The target is an NAD(P)(+)--arginine ADP-ribosyltransferase from Tetrahymena thermophila, possibly a single domain of the full protein. The site consists of its N-terminal strand and the neighbouring strands and loops, and the binder is a 78-residue minibinder. Nothing here rests on binding measurements: every structure and every effect is a prediction.

Target sequence: LILNLRGGAFVSNTQITMADKQKKFINEIQEGDLVRSYSITDETFQQNAVTSIVKHEADQLCQINFGKQHVVCTVNHRFYDPESKLWKSVCPHPGSGISFLKKYDYLLSEEGEKLQITEIKTFTTKQPVFIYHIQVENNHNFFANGVLAHAMQVSI

Starting binder sequence: QLNDSNKEEINIPPLRFKLGDVTFDIKLEDGKHKGTIKIPDGTIEFDEARILLVNPDTLQIVFFLSKEDEKVLLEALQ

Here is the predicted structure of the unmutated complex.
């Protein structure tokens, strides 16, 4: 039997918005933690539990700037663009149904604002760094450094 | 063959995740990924799995189960 765990990952100091609006580093997230999430179908904010955390390493990353803020993740990480209403990544896997994320696209903030991407840069680290996936029940999403990101998916 | 040139076998810290009502619990012990698969009707134990980094977006987990355990698991995943 083969399972696939899909979804990009974030560097260890990525801040996750908790259900109470406080921030927690992704490397400190625990199973059962309640995070702020978003129902795309209802267009409402909700709270959902973290059901899994997966840690591994990568050396190929991207930085996505939105004004004076940024997030650092794997190149395939999926973000919601509220303008187009599409899930996008810097380097979408062919056949995934995920569109390209480009400079000047929008991200969805934890307060419901559209934040415009001002710069995207990819880079290779000198040494592999720890990266983290989280699985979130129900909506399968969370806010990373203030923007909506797709949580890990499991499939056959 | 599991050693496809596009895949890298990796070791990871203990992980637990769900697919439907099934919970997978995996840890590295004695050089092997071992653990349990909890289904509504019971628990399947396994003594070997391999974790493959297919691309930055995808980890594959290959379970080595008996034919009976695989049948029970696939039925639970429907």
């Amino acid at each position: 039997l083969i399972l696939n765990l899909r979804g990009g990952a974030f560097v260890s100091n990525t801040q996750i918005t908790m259900a109470d609006k406080q921030k927690k580093f992704i490397n400190e997230i625990q199973e059962g933690d309640l995070v702020r999430s978003y129902s795309i179908t209802d267009e409402t904010f909700q709270q959902n539990a973290v059901t899994s955390i997966v840690k591994h390493e990568a050396d190929q990353l991207c930085q996505i700037n939105f004004g004076k803020q940024h997030v650092v993740c794997t190149v395939n990480h999926r973000f919601y663009d509220p303008e187009s209403k599409l899930w996008k990544s810097v380097c979408p896997h062919p056949g995934s149904g995920i569109s390209f994320l480009k400079k000047y696209d929008y991200l969805l903030s934890e307060e419901g604002e559209k934040l415009q991407i001002t710069e995207i840069k990819t880079f290779t680290t000198k040494q592999p760094v720890f990266i983290y996936h989280i699985q979130v029940e129900n909506n399968h999403n969370f806010f990373a450094n203030g923007v909506l990101a797709h949580a890990m998916q499991v499939s056959i | 063959q599991l050693n496809d040139s596009n895949k890298e076998e990796i070791n990871i810290p203990p992980l637990r995740f769900k697919l439907g009502d099934v919970t997978f619990d995996i840890k590295l012990e004695d050089g092997k990924h071992k653990g349990t698969i909890k289904i509504p009707d019971g628990t399947i134990e396994f003594d070997e799995a391999r974790i493959l980094l297919v691309n930055p977006d995808t980890l594959q987990i290959v379970f080595f189960l008996s034919k009976e355990d695989e049948k029970v698991l696939l039925e639970a995943l429907q």

In the starting complex, L59, I61 and F63 of the binder's seventh strand pair backbone to backbone with target L5, L3 and L1. The binder's second strand adds hydrogen bonds to target S52 and Q135 and nonpolar contacts around target L3, L5, V54 and V154. Each mutant is made from, and compared with, the best design so far, called the parent. All edits are in the binder.

Mutant 1 combines L to E at position 53 with I to E at position 61 and is predicted to bind far worse. In the parent, I61 lies against target L5, while L53 in the sixth strand only grazes target H56. The mutant cannot be placed reliably. Burying a carboxylate among nonpolar groups at position 61 is a plausible cost, but the two edits are not separated.

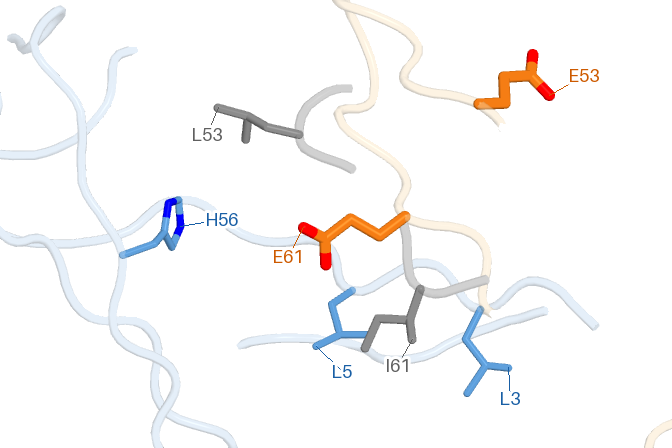
I to E at position 61 and L to E at position 53 are overlaid on the parent's pose near target L3, L5 and H56, with old side chains gray, new ones orange and target residues blue. The close-ups each come from a single predicted structure, whose polar contacts are dashed; some don't hold up in repeat predictions, and the text doesn't count them.

Mutant 2, I to V at position 61, leaves predicted binding about the same and is not kept. The shorter valine loses the side-chain contact with target L5 but retains the backbone hydrogen bond to target L3. A smaller β-branched residue appears sufficient for the pairing.

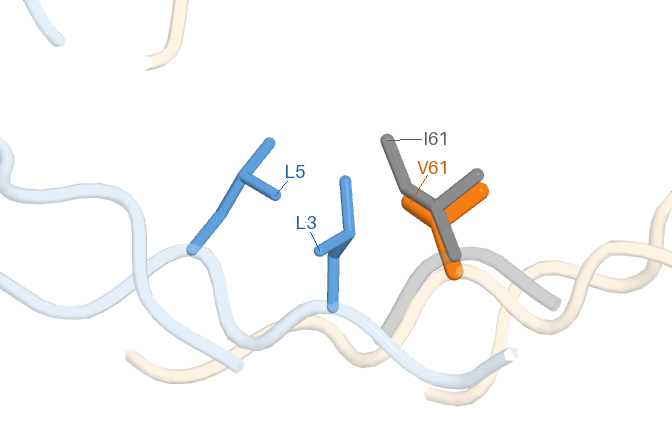
I to V at position 61 is shown with target L3 and L5.

With L to K at position 19 and P to F at position 56, mutant 3 is a better predicted binder and becomes the parent. In the second strand, K19 keeps leucine's contact with target V154 and adds a hydrogen bond to its backbone. The loop proline only skims target G7, T74 and N76, whereas phenylalanine rests against target Q60 and V75. Nearby, binder N55 gains a backbone hydrogen bond to target N76, and binder D57 loses its salt bridge to target R78. Either edit could contribute.

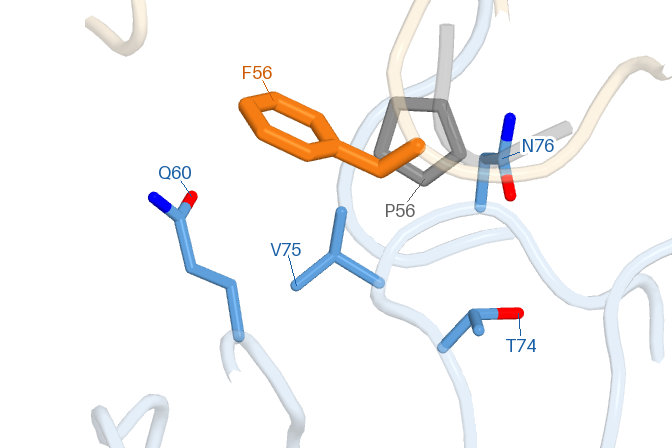
P to F at position 56 is shown with target Q60, T74, V75 and N76.

In mutant 4, L to R at position 2 and R to M at position 16 bring a large predicted loss. The parent's L2, in a loop, touches target C91, and its second-strand R16 forms a salt bridge with target E31. Methionine cannot supply that charge, which may matter, but with no dependable pose the cause remains open.

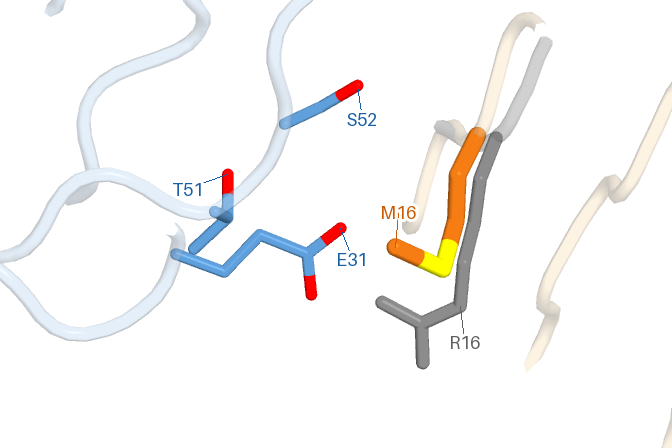
R to M at position 16 is overlaid on the parent's pose beside target E31, T51 and S52.

Mutant 5 carries F to D at position 56, and the modelled interaction gets weaker. Aspartate gives up the ring's contacts with target Q60 and V75 and scarcely reaches target N76. This single edit suggests that the bulk of phenylalanine is useful here.

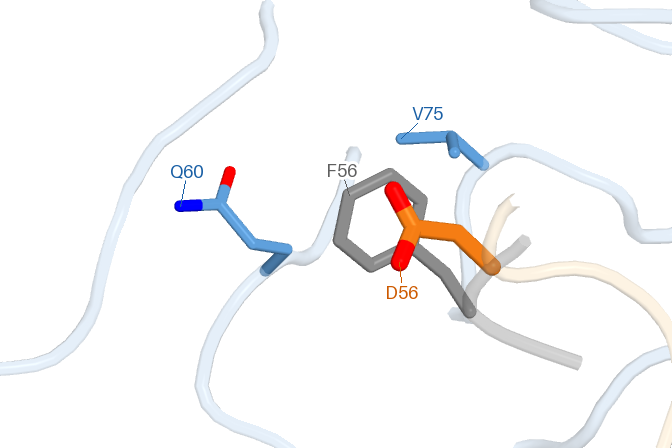
F to D at position 56 is shown with target Q60 and V75.

Mutant 6 pairs I to Y at position 12 with F to R at position 56, and predicted binding hardly changes. In its loop, Y12 trades contact with target H56 for a hydrogen bond to the backbone of target K55. Binder R56 only brushes target H56, D59 and Q60. The new bond may offset the lost ring contacts, or arginine may be more tolerable than aspartate. The parent stays.

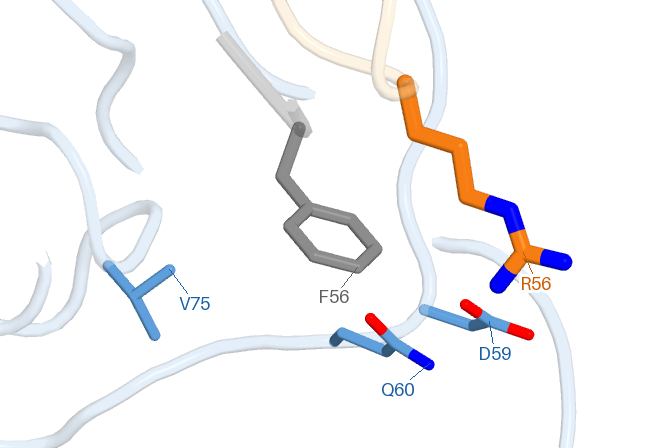
F to R at position 56 is shown with target D59, Q60 and V75.

Mutant 7, with K to Y at position 18 and I to Y at position 61, is a much poorer predicted binder. In the second strand, Y18 keeps the backbone bond to target Q135, touches target T51 and hydrogen-bonds to target E31. Y61 retains both isoleucine contacts, while binder F56 loses target V75. Tyrosine may be too bulky at position 61, but the contacts do not explain so large a loss.

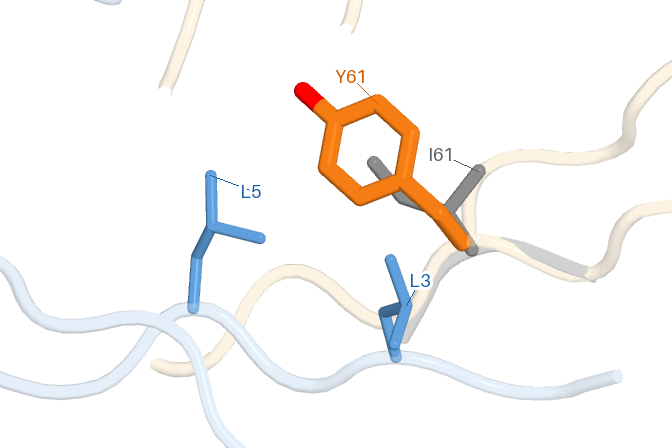
I to Y at position 61 is shown with target L3 and L5.

For mutant 8, D to E at position 4 with E to L at position 70, predicted binding is much weaker. The parent's loop residue D4 hardly meets target H93, whereas E70 in the helix lies against target L1 and hydrogen-bonds to its backbone. A leucine side chain cannot make that bond, a possible cause, although no reliable pose supports the inference.

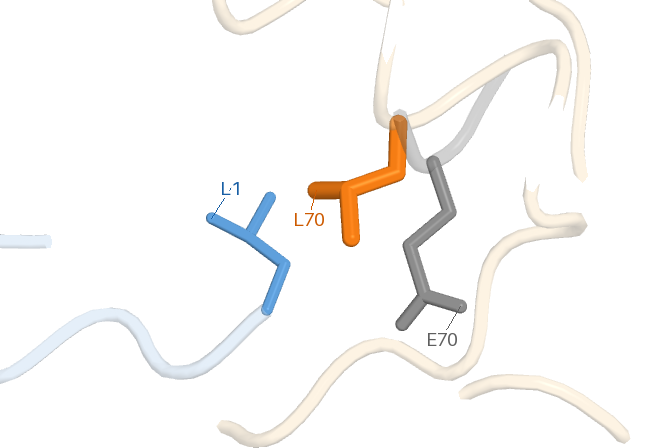
E to L at position 70 is shown with target L1.

Mutant 9 has F to L at position 17 and F to R at position 63 and is predicted to bind far worse. In the parent, both rings meet target L3, and F17 also reaches from the second strand to target L5 and V154. The mutant's placement is uncertain. Shrinking one side chain and charging the other probably disrupts this nonpolar cluster, in unknown shares.

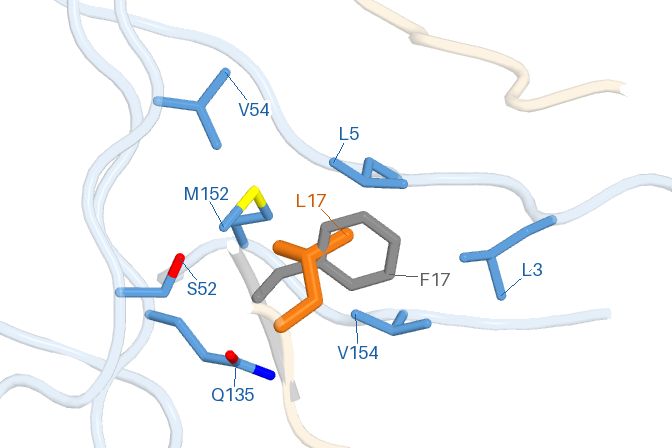
F to L at position 17 is shown with target L3, L5, S52, V54, Q135, M152 and V154.

L to R at position 73, in mutant 10, produces a large predicted loss. Leucine in the binder's helix covers target L1, while arginine makes no lasting target contact. Binder F63 now touches target L1, but the binder loses its salt bridge to target E31 and the contacts of L15 and L53 with target V54 and H56. This spread suggests that L73 helps seat the whole binder.

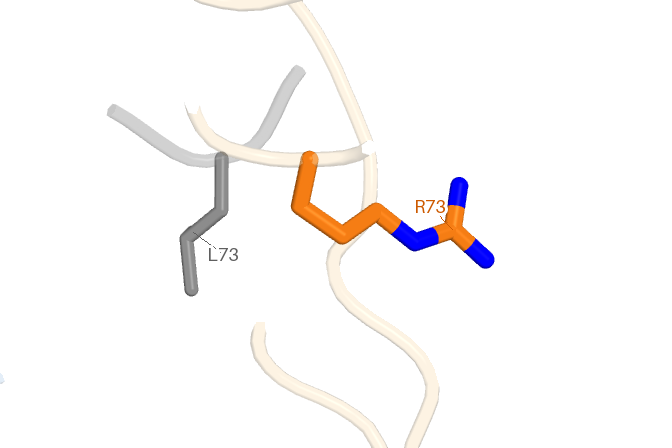
L to R at position 73 is shown with the parent laid onto the mutant's pose and no target residue near enough to draw.

Mutant 11, D to I at position 4, is predicted to bind about as well as the parent and is not kept. The faint contact with target H93 disappears, and binder D57 gains a hydrogen bond to target T74. The charge at position 4 seems dispensable.

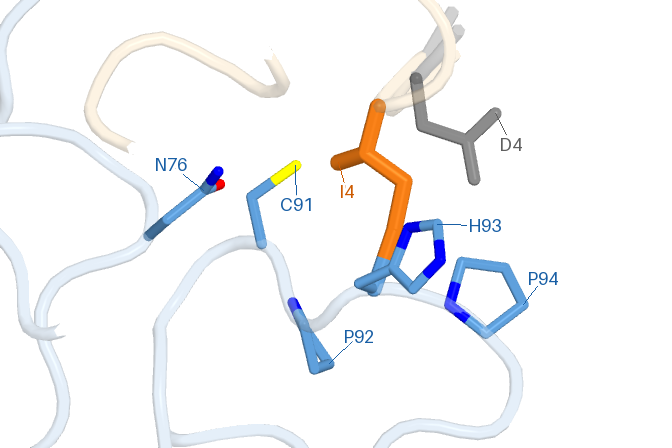
D to I at position 4 is shown with target N76, C91, P92, H93 and P94.

In mutant 12, T to E at position 58 and Q to E at position 60 leave the modelled interaction essentially unchanged. Both lie in the seventh strand. E58 forms a salt bridge with target R6, which threonine only touches, and E60 keeps glutamine's contacts with target I2 and N4. Lost contacts, including that of binder F56 with target V75, may cancel any benefit. Neither edit is retained.

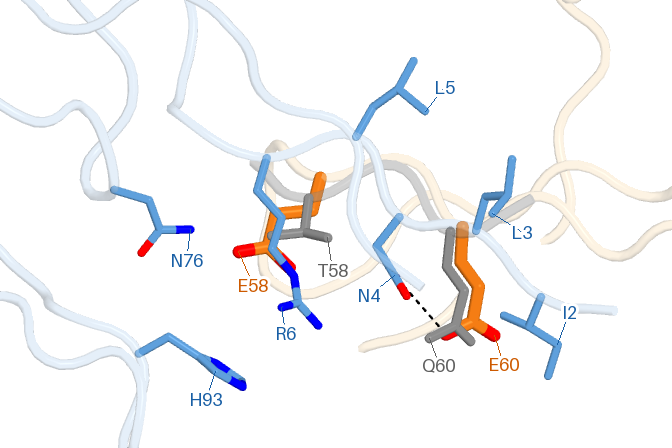
Q to E at position 60 and T to E at position 58 are shown with target residues including I2, N4 and R6.

Mutant 13 joins D to Y at position 4 with I to V at position 61, and predicted binding is stronger, making it the parent. Y4 has no persistent target contact, and V61 again keeps the backbone bond to target L3 while losing target L5. Binder F56 and D57 gain contacts with target N76 and T74, while binder L53 and T58 lose those with target H56 and N4. Valine's neutrality in an earlier parent hints at a role for tyrosine or the combination, but the contacts offer no clear explanation.

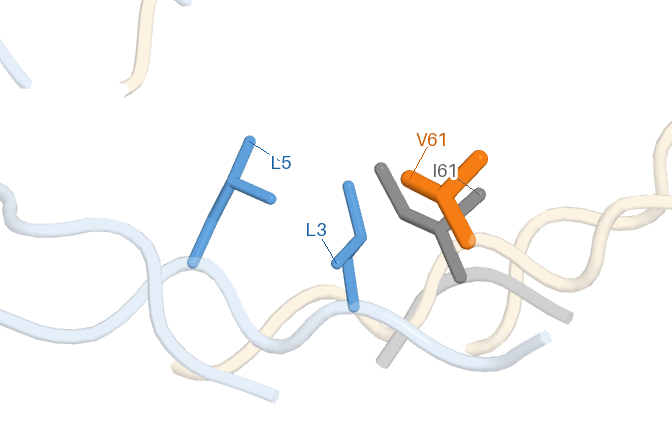
I to V at position 61 is shown beside target L3 and L5.

Mutant 14, P to S at position 14, yields a predicted gain and is carried forward. Neither residue holds a contact with the target. Elsewhere, binder D57 gains a hydrogen bond to the backbone of target N76, and binder F56 loses touch with that residue. The effect is presumably indirect: replacing proline frees the backbone and restores an amide hydrogen, which may suit the second strand.

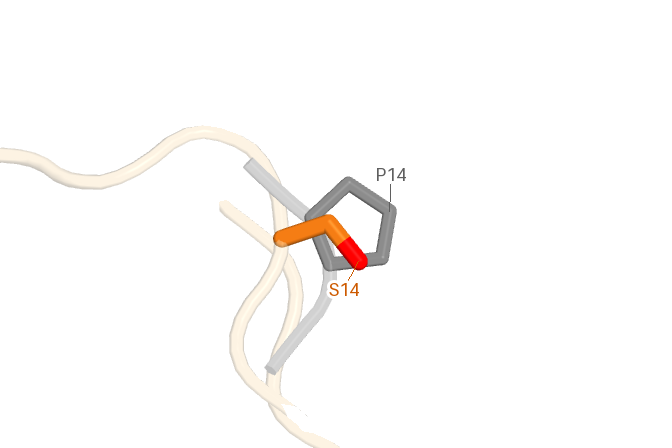
P to S at position 14 is shown with no target residue near enough to draw.

With L to K at position 53, mutant 15 shows little change in predicted binding and is set aside. Lysine meets target H56 more fully than leucine and hydrogen-bonds to the backbone of target E57. Binder Y4 and F56 also gain contacts, but binder D57 loses its hold on target N76, so the changes may balance.

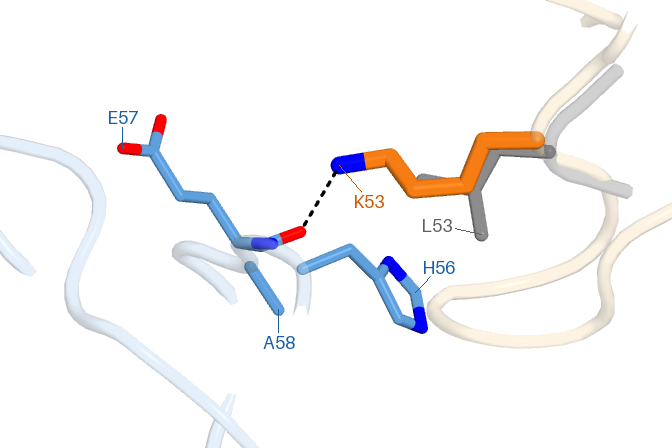
L to K at position 53 is shown with target H56, E57 and A58.

Mutant 16 makes the edit I to L at positions 10 and 12 and is a comparable predicted binder, so the parent stands. Both residues are in a loop. L10 comes just within reach of target H56, and L12 sits against it as isoleucine does, suggesting that side-chain branching matters little here.

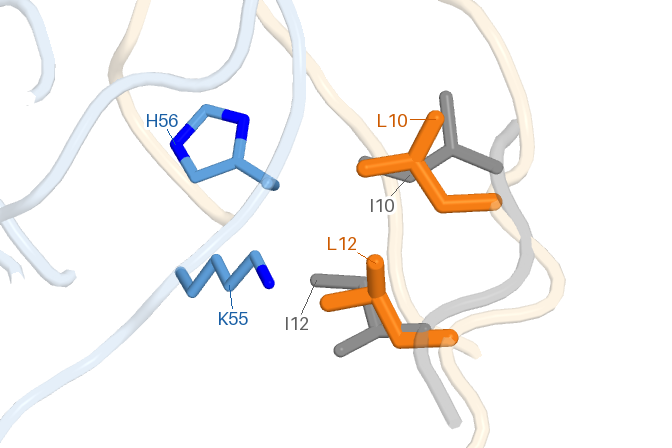
I to L at positions 10 and 12 is shown with target K55 and H56.

Mutant 17 combines I to L at position 12 with E to V at position 29, and predicted binding stays level. L12 again preserves the contact with target H56, and position 29, in the third strand, makes no lasting target contact with either side chain. Neither edit is kept.

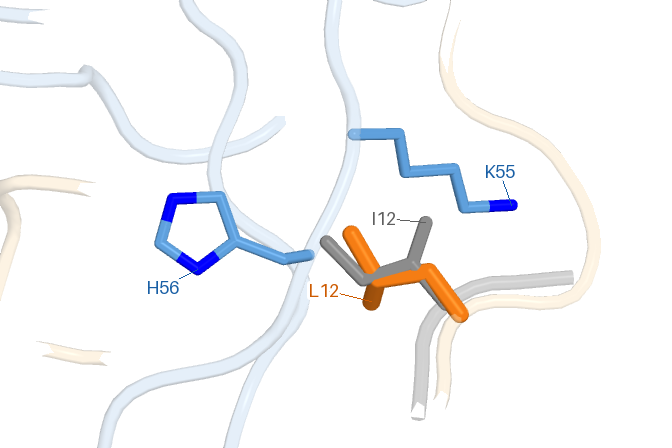
I to L at position 12 is shown with target K55 and H56.

The best design overall is mutant 14, which has a confidently modelled interface and is predicted to bind far better than the start. It carries D to Y at position 4, P to S at position 14, L to K at position 19, P to F at position 56 and I to V at position 61.

Final binder sequence: QLNYSNKEEINIPSLRFKKGDVTFDIKLEDGKHKGTIKIPDGTIEFDEARILLVNFDTLQVVFFLSKEDEKVLLEALQ

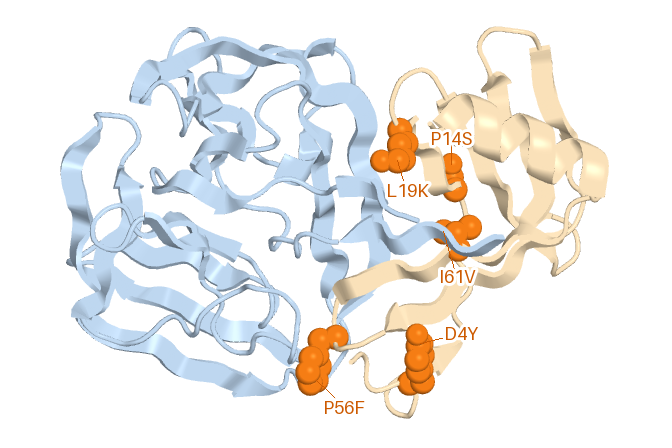
The final complex is shown with the target pale blue, the binder pale orange and the side chains that differ from the start as orange spheres.

The predictions favor a binder that pairs with the target's N-terminal strand through positions 59, 61 and 63 and covers target L1, L3 and L5 with nonpolar side chains. Leucine at binder position 73 has the most direct support, while the case for binder F17 and F63 comes from a joint edit. Isoleucine or valine suits position 61. Around this core, the favored binder has phenylalanine at 56 against target Q60 and V75, arginine at 16 facing target E31, and serine rather than proline at 14. Binder K19 and Y4 accompany predicted gains, although neither is tested alone.

The predictions argue against arginine at binder position 73 and aspartate at 56. Paired edits also caution against glutamate or tyrosine at 61, a smaller residue at 17, a charge at 63, and nonpolar replacements for binder R16 or E70. Extra polar contacts from binder positions 12, 53 and 58 bring no net predicted gain in the mutants tried, so preserving the strand pairing and its nonpolar cover appears to matter more than adding bonds at the rim.